Engineer: The target is the CS domain-containing protein from Ostreococcus tauri, possibly one domain of it: MDYSRFDAIELSSEDEEEEEEKRLICERRAAHDAVRRAMESRKRGDAREEIFGLGAGHHGEDVVSLREYAWEDGEREVRVCVELPEEDMSIISSGFRSHSLNVELCGTRRYRFAVAELSMEIRPNQSECFIDEYGRRLVCKIVKFGKCPWSVLACT
The starting design is a nanobody, numbered sequentially along the chain: QVQLVESGGGVVQTGDSLMLSCTVSGHTISKASVGWFRQTPRKQREFVAAIDNRLGFEIYGNSVKGRFTVSRDNAKNMVYLRMNSLKPEDTAVYFCAVLESLGGSLNSAENYDYWGQGTQVTVSS

A model of the two together, with the target as the first chain:
């Protein structure tokens, strides 16, 4: 059995804690916005049912998939670039697994960039993603398990 | 037919700057990726730089990062490679190439669909 896989698994728990904190921040912003909208509705004299968030309560379930990307194949890592549709977005979670990734982001809406099956095995605990310094792009740095070239990013 | 023509090559001194141009005809580059590669007699073809025109994503080979800049002019259907702080090891034949296929990596020559004839750049010490 390959010991590097076990090491990768052990390290992923720290990434999960960091992603939990980011998710909590985005959830607090969404809750604050919902309260603000309810207060604005009261000022207009809107029905009490709007205060309970009937129209806005589950907008987070409407997740927009980001499907277009460009990427480069490095010797030890792959870099993926995804254009962000909004400014001032935040990553609320990123999950790397041995053959997949899932990144959730929030702005005024919820977004997801995901690859269900990457070409080859990666090192999840050494992989990361971030929004670039101009706030325009999501960059995923995916550390390969080996040094094999990838012909495609994702298996079909 | 898609055709690519490189221009702007020549002989320069170490430390000089040079700008290469790639004129693309037969297709618009605004939804394609354009890459620059270079070849010396002693080495395999090396990735230099690329730009994905849909996303504005630019990538650079490690040996040229910080010195070279790729850019485009969609109105003229051209891509440029600005090469600063040239070194003798930058001496090569430079090729531009177009990648129309989605999903291919930008830095793998095997993914590129159309290639130019190349232009020689020689950097004297």
């Amino acid at each position: 059995m390959d010991y590097s896989r076990f090491d990768a698994i052990e390290l992923s728990s720290e990434d999960e804690e960091e992603e939990e904190e980011k998710r909590l921040i985005c959830e607090r912003r969404a809750a604050h916005d919902a309260v603000r909208r309810a207060m604005e509705s009261r000022k207009r004299g809107d029905a009490r049912e709007e205060i309970f968030g009937l129209g806005a309560g589950h907008h987070g379930e409407d997740v927009v998939s980001l499907r277009e990307y460009a990427w480069e194949d490095g010797e030890r890592e792959v870099r993926v670039c995804v254009e962000l549709p909004e400014e001032d977005m935040s990553i609320i979670s990123s999950g790397f697994r041995s053959h997949s990734l899932n990144v959730e982001l929030c702005g005024t809406r919820r977004y997801r960039f995901a690859v269900a099956e990457l070409s080859m095995e990666i090192r999840p605990n050494q992989s990361e993603c971030f929004i670039d310094e101009y706030g325009r792009r999501l960059v995923c740095k995916i550390v390969k398990f080996g040094k094999c070239p990838w012909s495609v990013l994702a298996c079909t | 037919q898609v055709q690519l023509v490189e221009s702007g090559g020549g002989v320069v001194q170490t430390g000089d700057s040079l700008m290469l141009s790639c004129t693309v005809s037969g297709h618009t580059i605004s939804k394609a990726s354009v890459g620059w590669f270079r070849q010396t007699p002693r080495k395999q073809r090396e990735f230099v730089a690329a730009i994905d025109n849909r996303l504005g994503f630019e990538i650079y080979g490690n040996s040229v990062k910080g010195r070279f800049t790729v850019s485009r002019d969609n109105a003229k259907n051209m891509v440029y490679l600005r090469m600063n702080s040239l070194k003798p090891e930058d001496t090569a034949v430079y090729f531009c190439a177009v990648l129309e296929s989605l999903g291919g990596s930008l830095n793998s020559a095997e993914n590129y669909d159309y290639w130019g004839q190349g232009t020689q750049v020689t950097v004297s010490s």

Analyst: Everything said here about structure or effect is computed: each verdict comes from a structure prediction model's view of the interface, not from an assay.

Engineer: The first variant carries Ser105 to Gly, in CDR3. Compared with the parent, does it improve binding to the target?

Analyst: No, predicted binding declines, so the starting design remains the parent. Ser105 packs against the target's Trp71 and Glu72, and with Gly the model no longer places the residue with confidence. Glycine has no side chain to fill that space, which probably accounts for the loss.

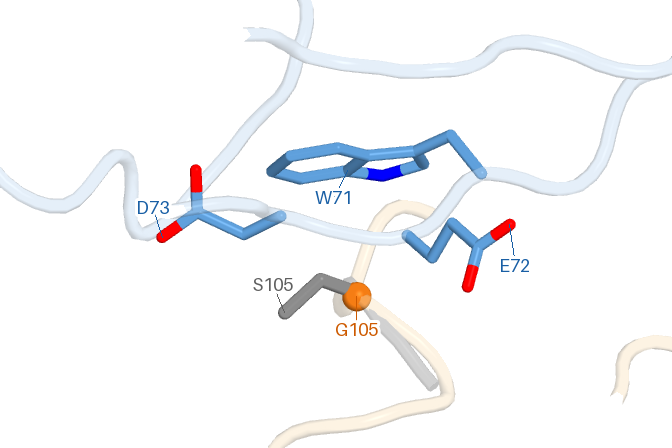
Close-up of Ser105 to Gly, with the old side chain in gray, the new one in orange and the target's Trp71, Glu72 and Asp73 in blue. The close-ups each come from a single predicted structure, whose polar contacts are dashed; some don't hold up in repeat predictions, and the text doesn't count them.

Engineer: Next is Gly103 to Ser, also in CDR3. Would this variant bind the target better or worse than the parent?

Analyst: Neither; the prediction is about the same, and the parent stays. Residue 103 uses its backbone to hydrogen-bond the target's Trp71, and it still does so as Ser. The pose shifts a little, and the binder's Leu55 picks up packing on the target's Glu83. A small side chain seems tolerable here, likely because the contact belongs to the backbone.

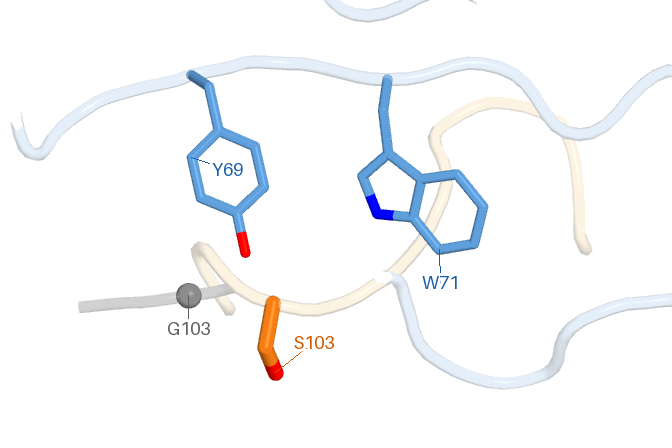
Close-up of Gly103 to Ser, with the target's Tyr69 and Trp71.

Engineer: Now CDR2, with Phe57 to Ser. How does this variant fare against the target?

Analyst: It fares far worse in the prediction, and the parent is unchanged. Phe57 lies on the target's Ala70 and Cys81, while Ser57 has no reliable placement. The likely reason is that a small polar side chain can't replace a broad aromatic one on this mostly nonpolar patch.

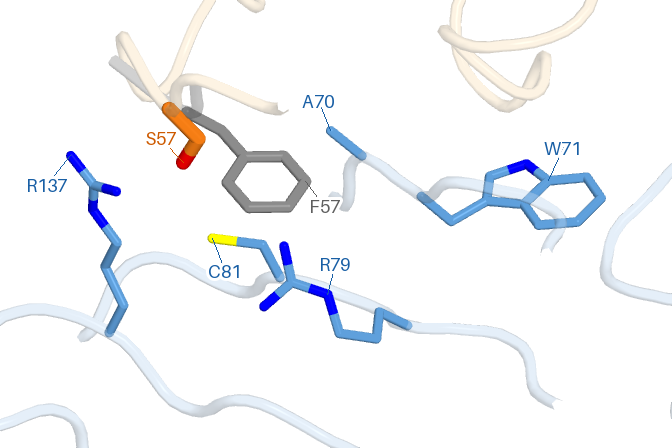
Close-up of Phe57 to Ser, the variant laid onto the earlier design's pose, with the target's Ala70, Trp71, Arg79, Cys81 and Arg137.

Engineer: Staying in CDR2, how would you characterise the impact of Arg54 to Ser on the bound state?

Analyst: The bound state is strongly destabilised, according to the model, so this mutation is dropped. Arg54 makes only light contact with the target's Glu68 and Glu83, and Ser54 can't be placed confidently. Losing a positive charge beside two acids plausibly hurts, though such slight contacts don't fully explain so large a drop.

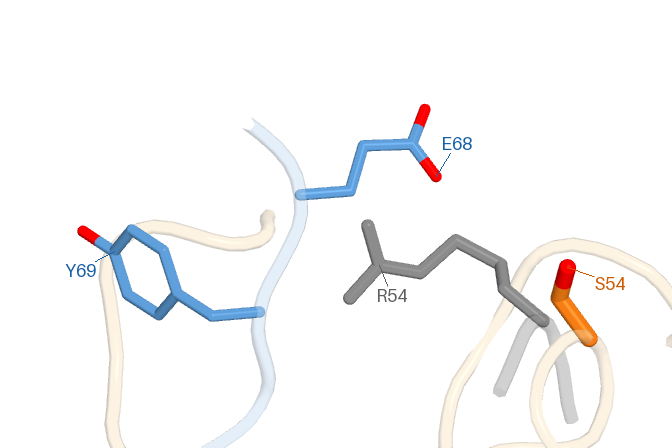
Close-up of Arg54 to Ser, the variant laid onto the earlier design's pose, with the target's Glu68 and Tyr69.

Engineer: The next variant has two mutations, Asp52 to Arg in CDR2 and Asn107 to Asp in CDR3. Is it expected to keep, gain or lose binding?

Analyst: It is likely to lose binding, by a large predicted margin, and the parent stands. Asp52 packs on the target's Ala70. Asn107 packs on Glu72 and Asp73, and its side chain hydrogen-bonds the backbone of Asp73. Neither replacement settles into a confident position. Asp107 would put a negative charge beside two acids, a probable penalty, but the pair can't be untangled.

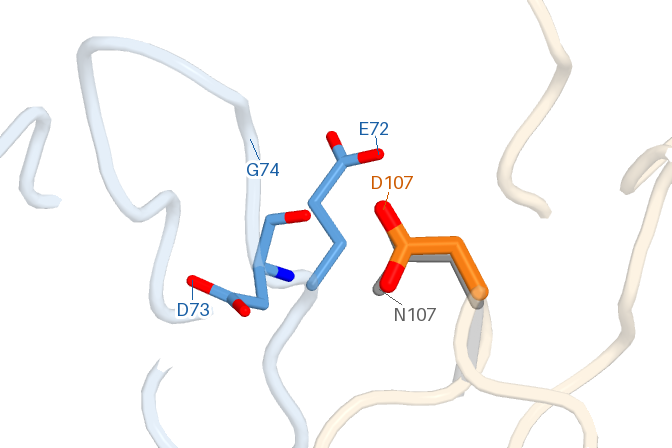
Close-up of Asn107 to Asp, the variant laid onto the earlier design's pose, with the target's Glu72, Asp73 and Gly74.

Engineer: Position 52 again, this time Asp52 to Trp alone. Does it improve binding over the parent?

Analyst: Yes, predicted binding improves, and this variant becomes the new parent. Where Asp52 touches only the target's Ala70, Trp52 spreads over Glu68, Tyr69, Ala70 and Cys81. The pose shifts too: Arg54 forms a salt bridge with Glu83, and Leu55 trades Tyr69 and Ala70 for Glu83 and Arg137. The gain probably reflects the larger aromatic surface.

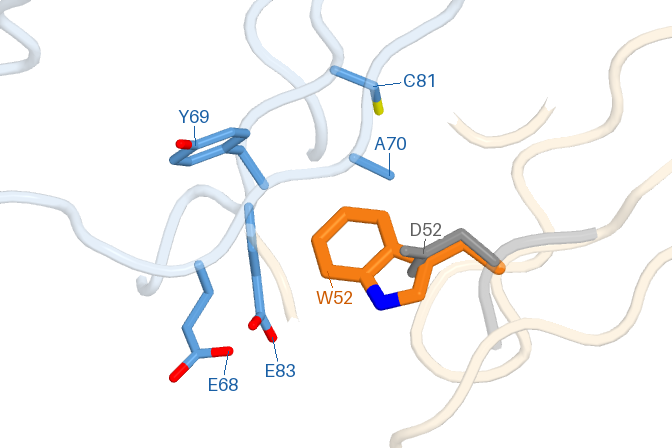
Close-up of Asp52 to Trp, the old binder laid onto the new pose, with the target's Glu68, Tyr69, Ala70, Cys81 and Glu83.

Engineer: On that new parent, Leu106 in CDR3 becomes Asp. Would this bind better or worse?

Analyst: Far worse, by the prediction, so the Trp52 design remains the parent. Leu106 packs on the target's Ala70 and pairs backbone to backbone with Trp71. Asp106 has no dependable pose. A charged side chain is a poor substitute for a greasy one against alanine, which is the likeliest cause.

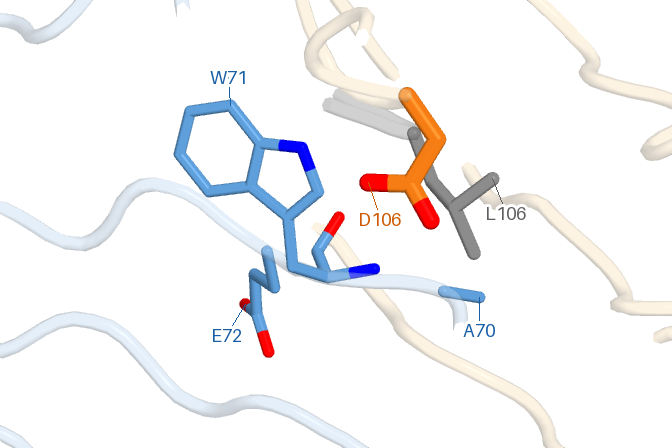
Close-up of Leu106 to Asp, the variant laid onto the earlier design's pose, with the target's Ala70, Trp71 and Glu72.

Engineer: Two CDR2 mutations come together next, Trp52 to Met and Gly56 to Trp. How does the variant fare?

Analyst: It is predicted to fare far worse, and the parent is kept. Trp52 covers the target's Glu68, Tyr69, Ala70 and Cys81, whereas Gly56 only grazes Arg137. Both new residues lack a confident placement. Met offers less surface than Trp, and Trp56 adds bulk where there was none; either could be responsible, and nothing here separates them.

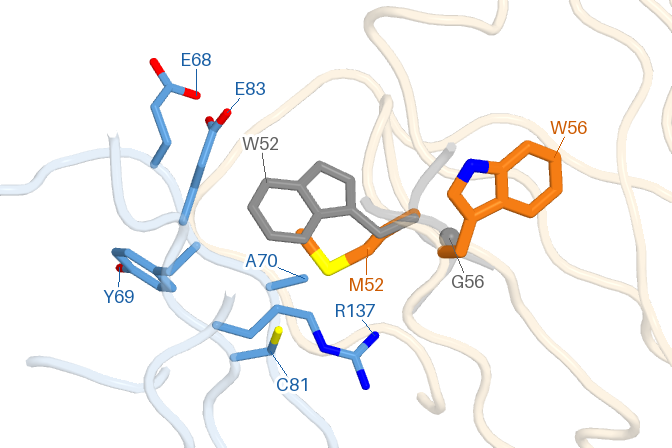
Close-up of Trp52 to Met and Gly56 to Trp, the variant laid onto the earlier design's pose, with the target's Glu68, Tyr69, Ala70, Cys81, Glu83 and Arg137.

Engineer: Another pair: Gly56 to Asp in CDR2 and Gly104 to Val in CDR3. What is the impact on the bound state?

Analyst: The model has the bound state stabilised, so both mutations carry forward into a new parent. Asp56 now hydrogen-bonds the target's Arg137 through its backbone. Val104 pairs with Trp71 backbone to backbone, where Gly104 already had a backbone hydrogen bond, and neighbouring Gly103 gains a similar pairing with Tyr69. Arg54 gives up its packing on Glu68. The extra backbone bonding may explain the gain, but credit can't be divided between the two.

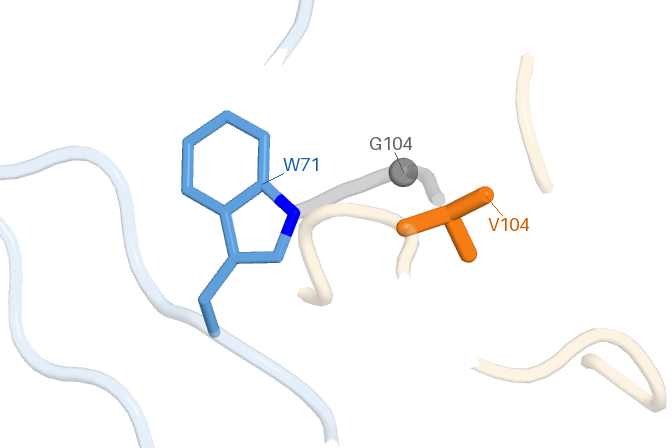
Close-up of Gly104 to Val, with the target's Trp71.

Engineer: Asn107 to Ser is next, by itself. Should binding be kept, gained or lost?

Analyst: Lost, most likely, and by a wide predicted margin; the parent doesn't change. Asn107 rests on the target's Asp73 and hydrogen-bonds that residue's backbone through its side chain. With Ser the position is no longer confidently modelled. Ser is polar too, but shorter, so it may not reach.

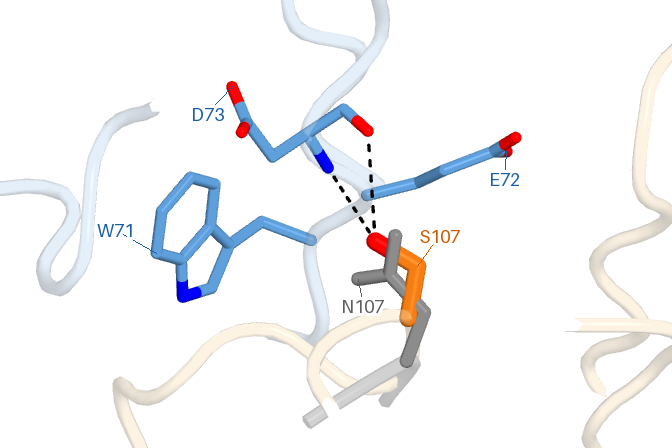
Close-up of Asn107 to Ser, with the target's Trp71, Glu72 and Asp73.

Engineer: Here is a milder change at a familiar position, Leu106 to Val. Does binding improve?

Analyst: No, it declines sharply in the prediction, leaving the parent in place. Leu106 still packs on the target's Ala70 and pairs with the backbone of Trp71, but Val106 finds no trustworthy pose. Val is also nonpolar, so the smaller size is the natural suspect, though the scale of the drop is more than the contacts alone explain.

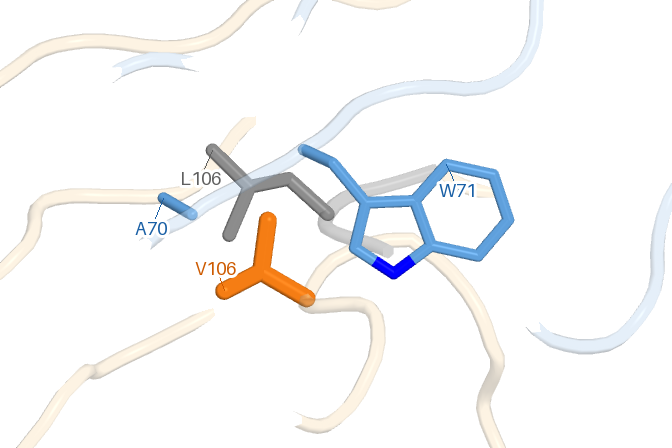
Close-up of Leu106 to Val, with the target's Ala70 and Trp71.

Engineer: And Ser105 to Ile: better or worse than the parent?

Analyst: Far worse, as computed, so Ser105 stays. It packs on the target's Trp71, and Ile105 can't be positioned with confidence. Since removing the side chain also cost predicted binding earlier, the site seems to want something small but present; Ile is probably too bulky.

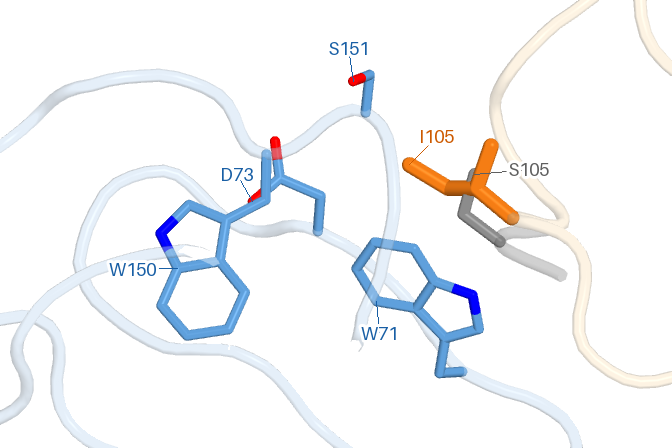
Close-up of Ser105 to Ile, with the target's Trp71, Asp73, Trp150 and Ser151.

Engineer: Back to CDR2 for Phe57 to Trp. How does this variant fare against the target?

Analyst: Far better, on the model's reckoning, and it becomes the new parent. Phe57 packs on the target's Arg79 and Cys81; Trp57 keeps both and adds Ala70, Trp71 and Arg137. A larger aromatic face covering more of the target is the likely reason.

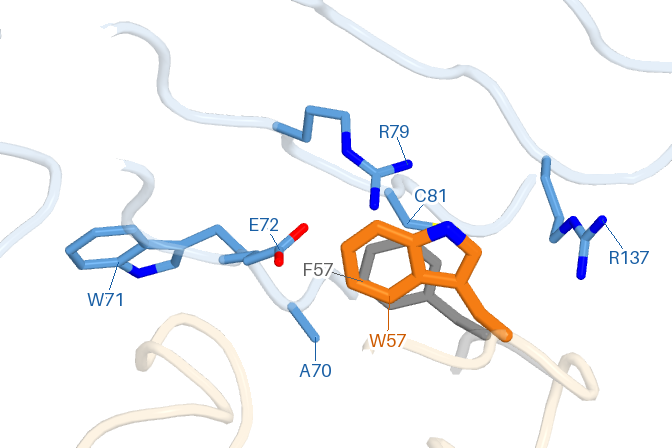
Close-up of Phe57 to Trp, with the target's Ala70, Trp71, Glu72, Arg79, Cys81 and Arg137.

Engineer: Two CDR3 mutations follow, Leu102 to Val and Asn107 to Ile. What do they do to the bound state?

Analyst: They are predicted to destabilise it severely, so the Trp57 design remains the parent. Leu102 packs on the target's Glu68, but Val102 makes only faint contact around there. Ile107 still packs on Asp73, yet loses Glu72 and the hydrogen bond to Asp73's backbone. Contacts from Asp56 and Trp57 to Arg137 vanish as well. Ile can't form that side-chain hydrogen bond, a likely part of the loss, but the shares of the two mutations are unknown.

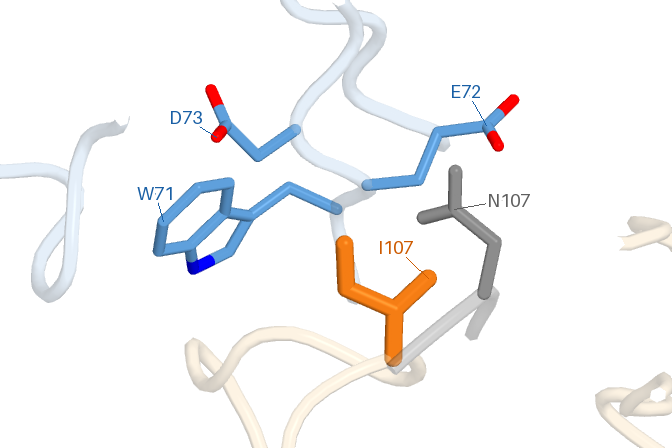
Close-up of Asn107 to Ile, with the target's Trp71, Glu72 and Asp73.

Engineer: Gly103 to Ile, then. Is binding expected to be kept, gained or lost?

Analyst: Lost, with a large predicted drop, and the parent holds. Gly103 pairs with the target's Tyr69 backbone to backbone and also hydrogen-bonds Trp71; Ile103 keeps only the Trp71 bond. The pose shifts, and Leu102 comes off Glu68, while Arg54 gains packing on Glu68 and Val104 an added backbone bond to Trp71. Ser was tolerated here in the starting design, so bulk is the probable problem.

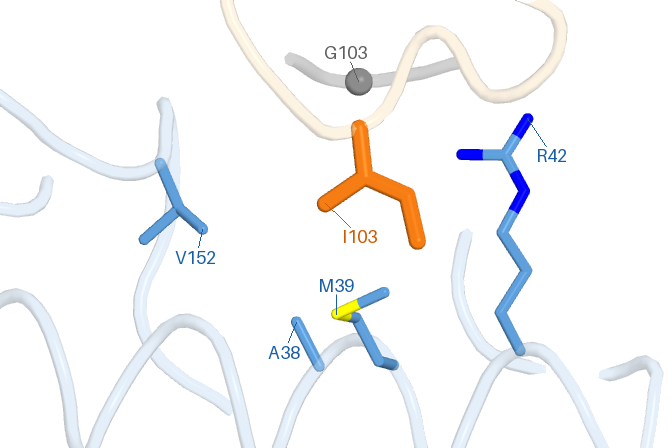
Close-up of Gly103 to Ile, the old binder laid onto the new pose, with the target's Ala38, Met39, Arg42 and Val152.

Engineer: What about Arg54 to Tyr? Does it improve binding?

Analyst: No, predicted binding is on a par, so the parent keeps Arg54. That Arg forms salt bridges with the target's Glu68 and Glu83. Tyr54 swaps them for a hydrogen bond to Glu83 and packing against it. Tyr can offer both polarity and surface, which may offset the lost charge.

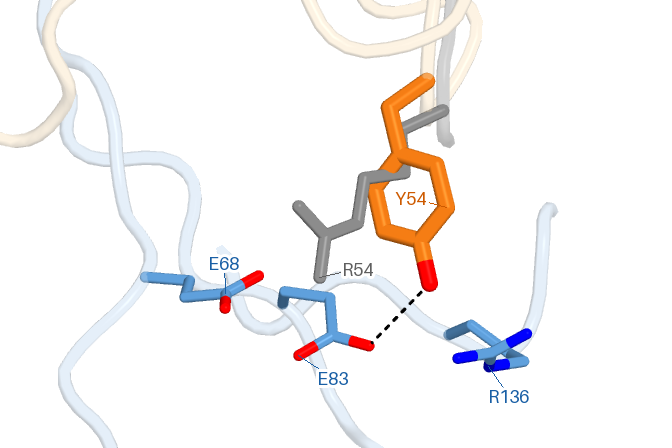
Close-up of Arg54 to Tyr, with the target's Glu68, Glu83 and Arg136.

Engineer: One more pairing, Leu55 to Phe in CDR2 with Ser105 to Ile in CDR3. Better or worse than the parent?

Analyst: Far worse, the model predicts, and the parent is retained. Leu55 packs on the target's Glu83, Tyr134 and Arg137 and hydrogen-bonds Arg137 through its backbone. Phe55 swaps Tyr134 for Arg136 and loses that bond. Ile105 touches Trp71 and Asp73. Elsewhere, Arg54 loses its salt bridge with Glu68 and sits near Arg136, a like charge. Ile105 alone was damaging in an earlier parent, so it may suffice here; the effect of Phe55 stays unresolved.

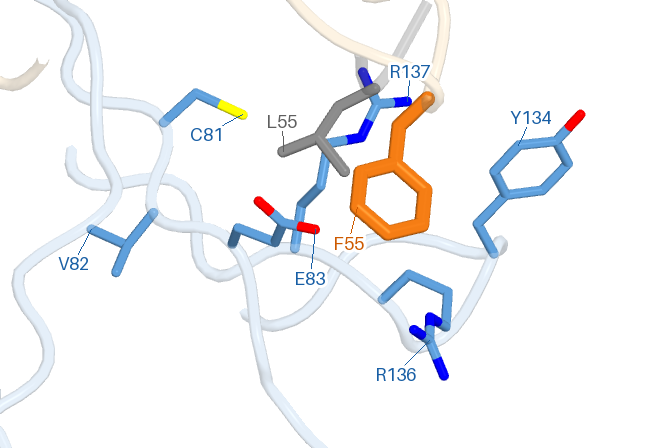
Close-up of Leu55 to Phe, with the target's Cys81, Val82, Glu83, Tyr134, Arg136 and Arg137.

Engineer: Which design stands as the best overall?

Analyst: The one that combines Trp52, Asp56, Trp57 and Val104, predicted to be far better than the starting design: QVQLVESGGGVVQTGDSLMLSCTVSGHTISKASVGWFRQTPRKQREFVAAIWNRLDWEIYGNSVKGRFTVSRDNAKNMVYLRMNSLKPEDTAVYFCAVLESLGVSLNSAENYDYWGQGTQVTVSS

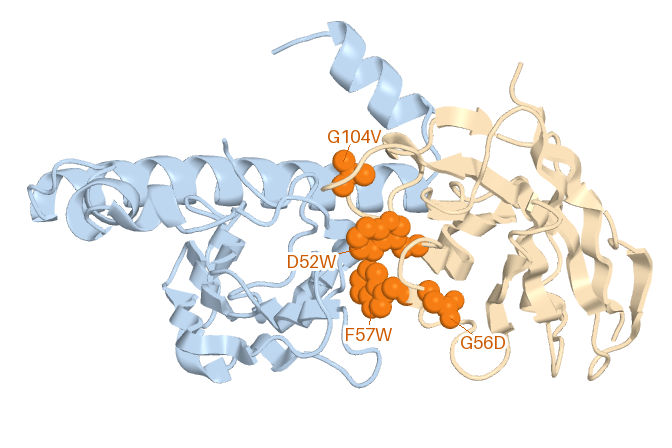
The whole final complex, target in pale blue and binder in pale orange, with the side chains that differ from the start as orange spheres.

Engineer: So what does this target want from a binder?

Analyst: The predictions favor broad aromatic side chains in CDR2 over the patch around the target's Ala70 and Cys81. Trp52 and Trp57 each help as single mutations, and Ser at 57 is one to avoid. Position 54 faces Glu68 and Glu83, and suits Arg or Tyr but not Ser.

CDR3 lies along the target's strand from Tyr69 to Asp73, and is less forgiving. Position 106 favors Leu; both Val and Asp fail. Position 105 favors Ser, with Gly too little and Ile apparently too much. Position 107 favors Asn, whose side chain bonds Asp73's backbone: Ser fails alone, and Asp and Ile fail in company. Position 103 should stay small, as Gly or perhaps Ser, but not Ile.

Other lessons are looser. Asp56 and Val104 help as a pair, with neither proven alone. Leu55 and Leu102 make useful-looking contacts, but their replacements were only tried alongside other mutations. Ile59 packs on Glu72 and is untested. In short, the predictions favor wide aromatics in CDR2, a closely fitted CDR3 with its backbone bonds intact, and no added negative charge beside Glu72 and Asp73.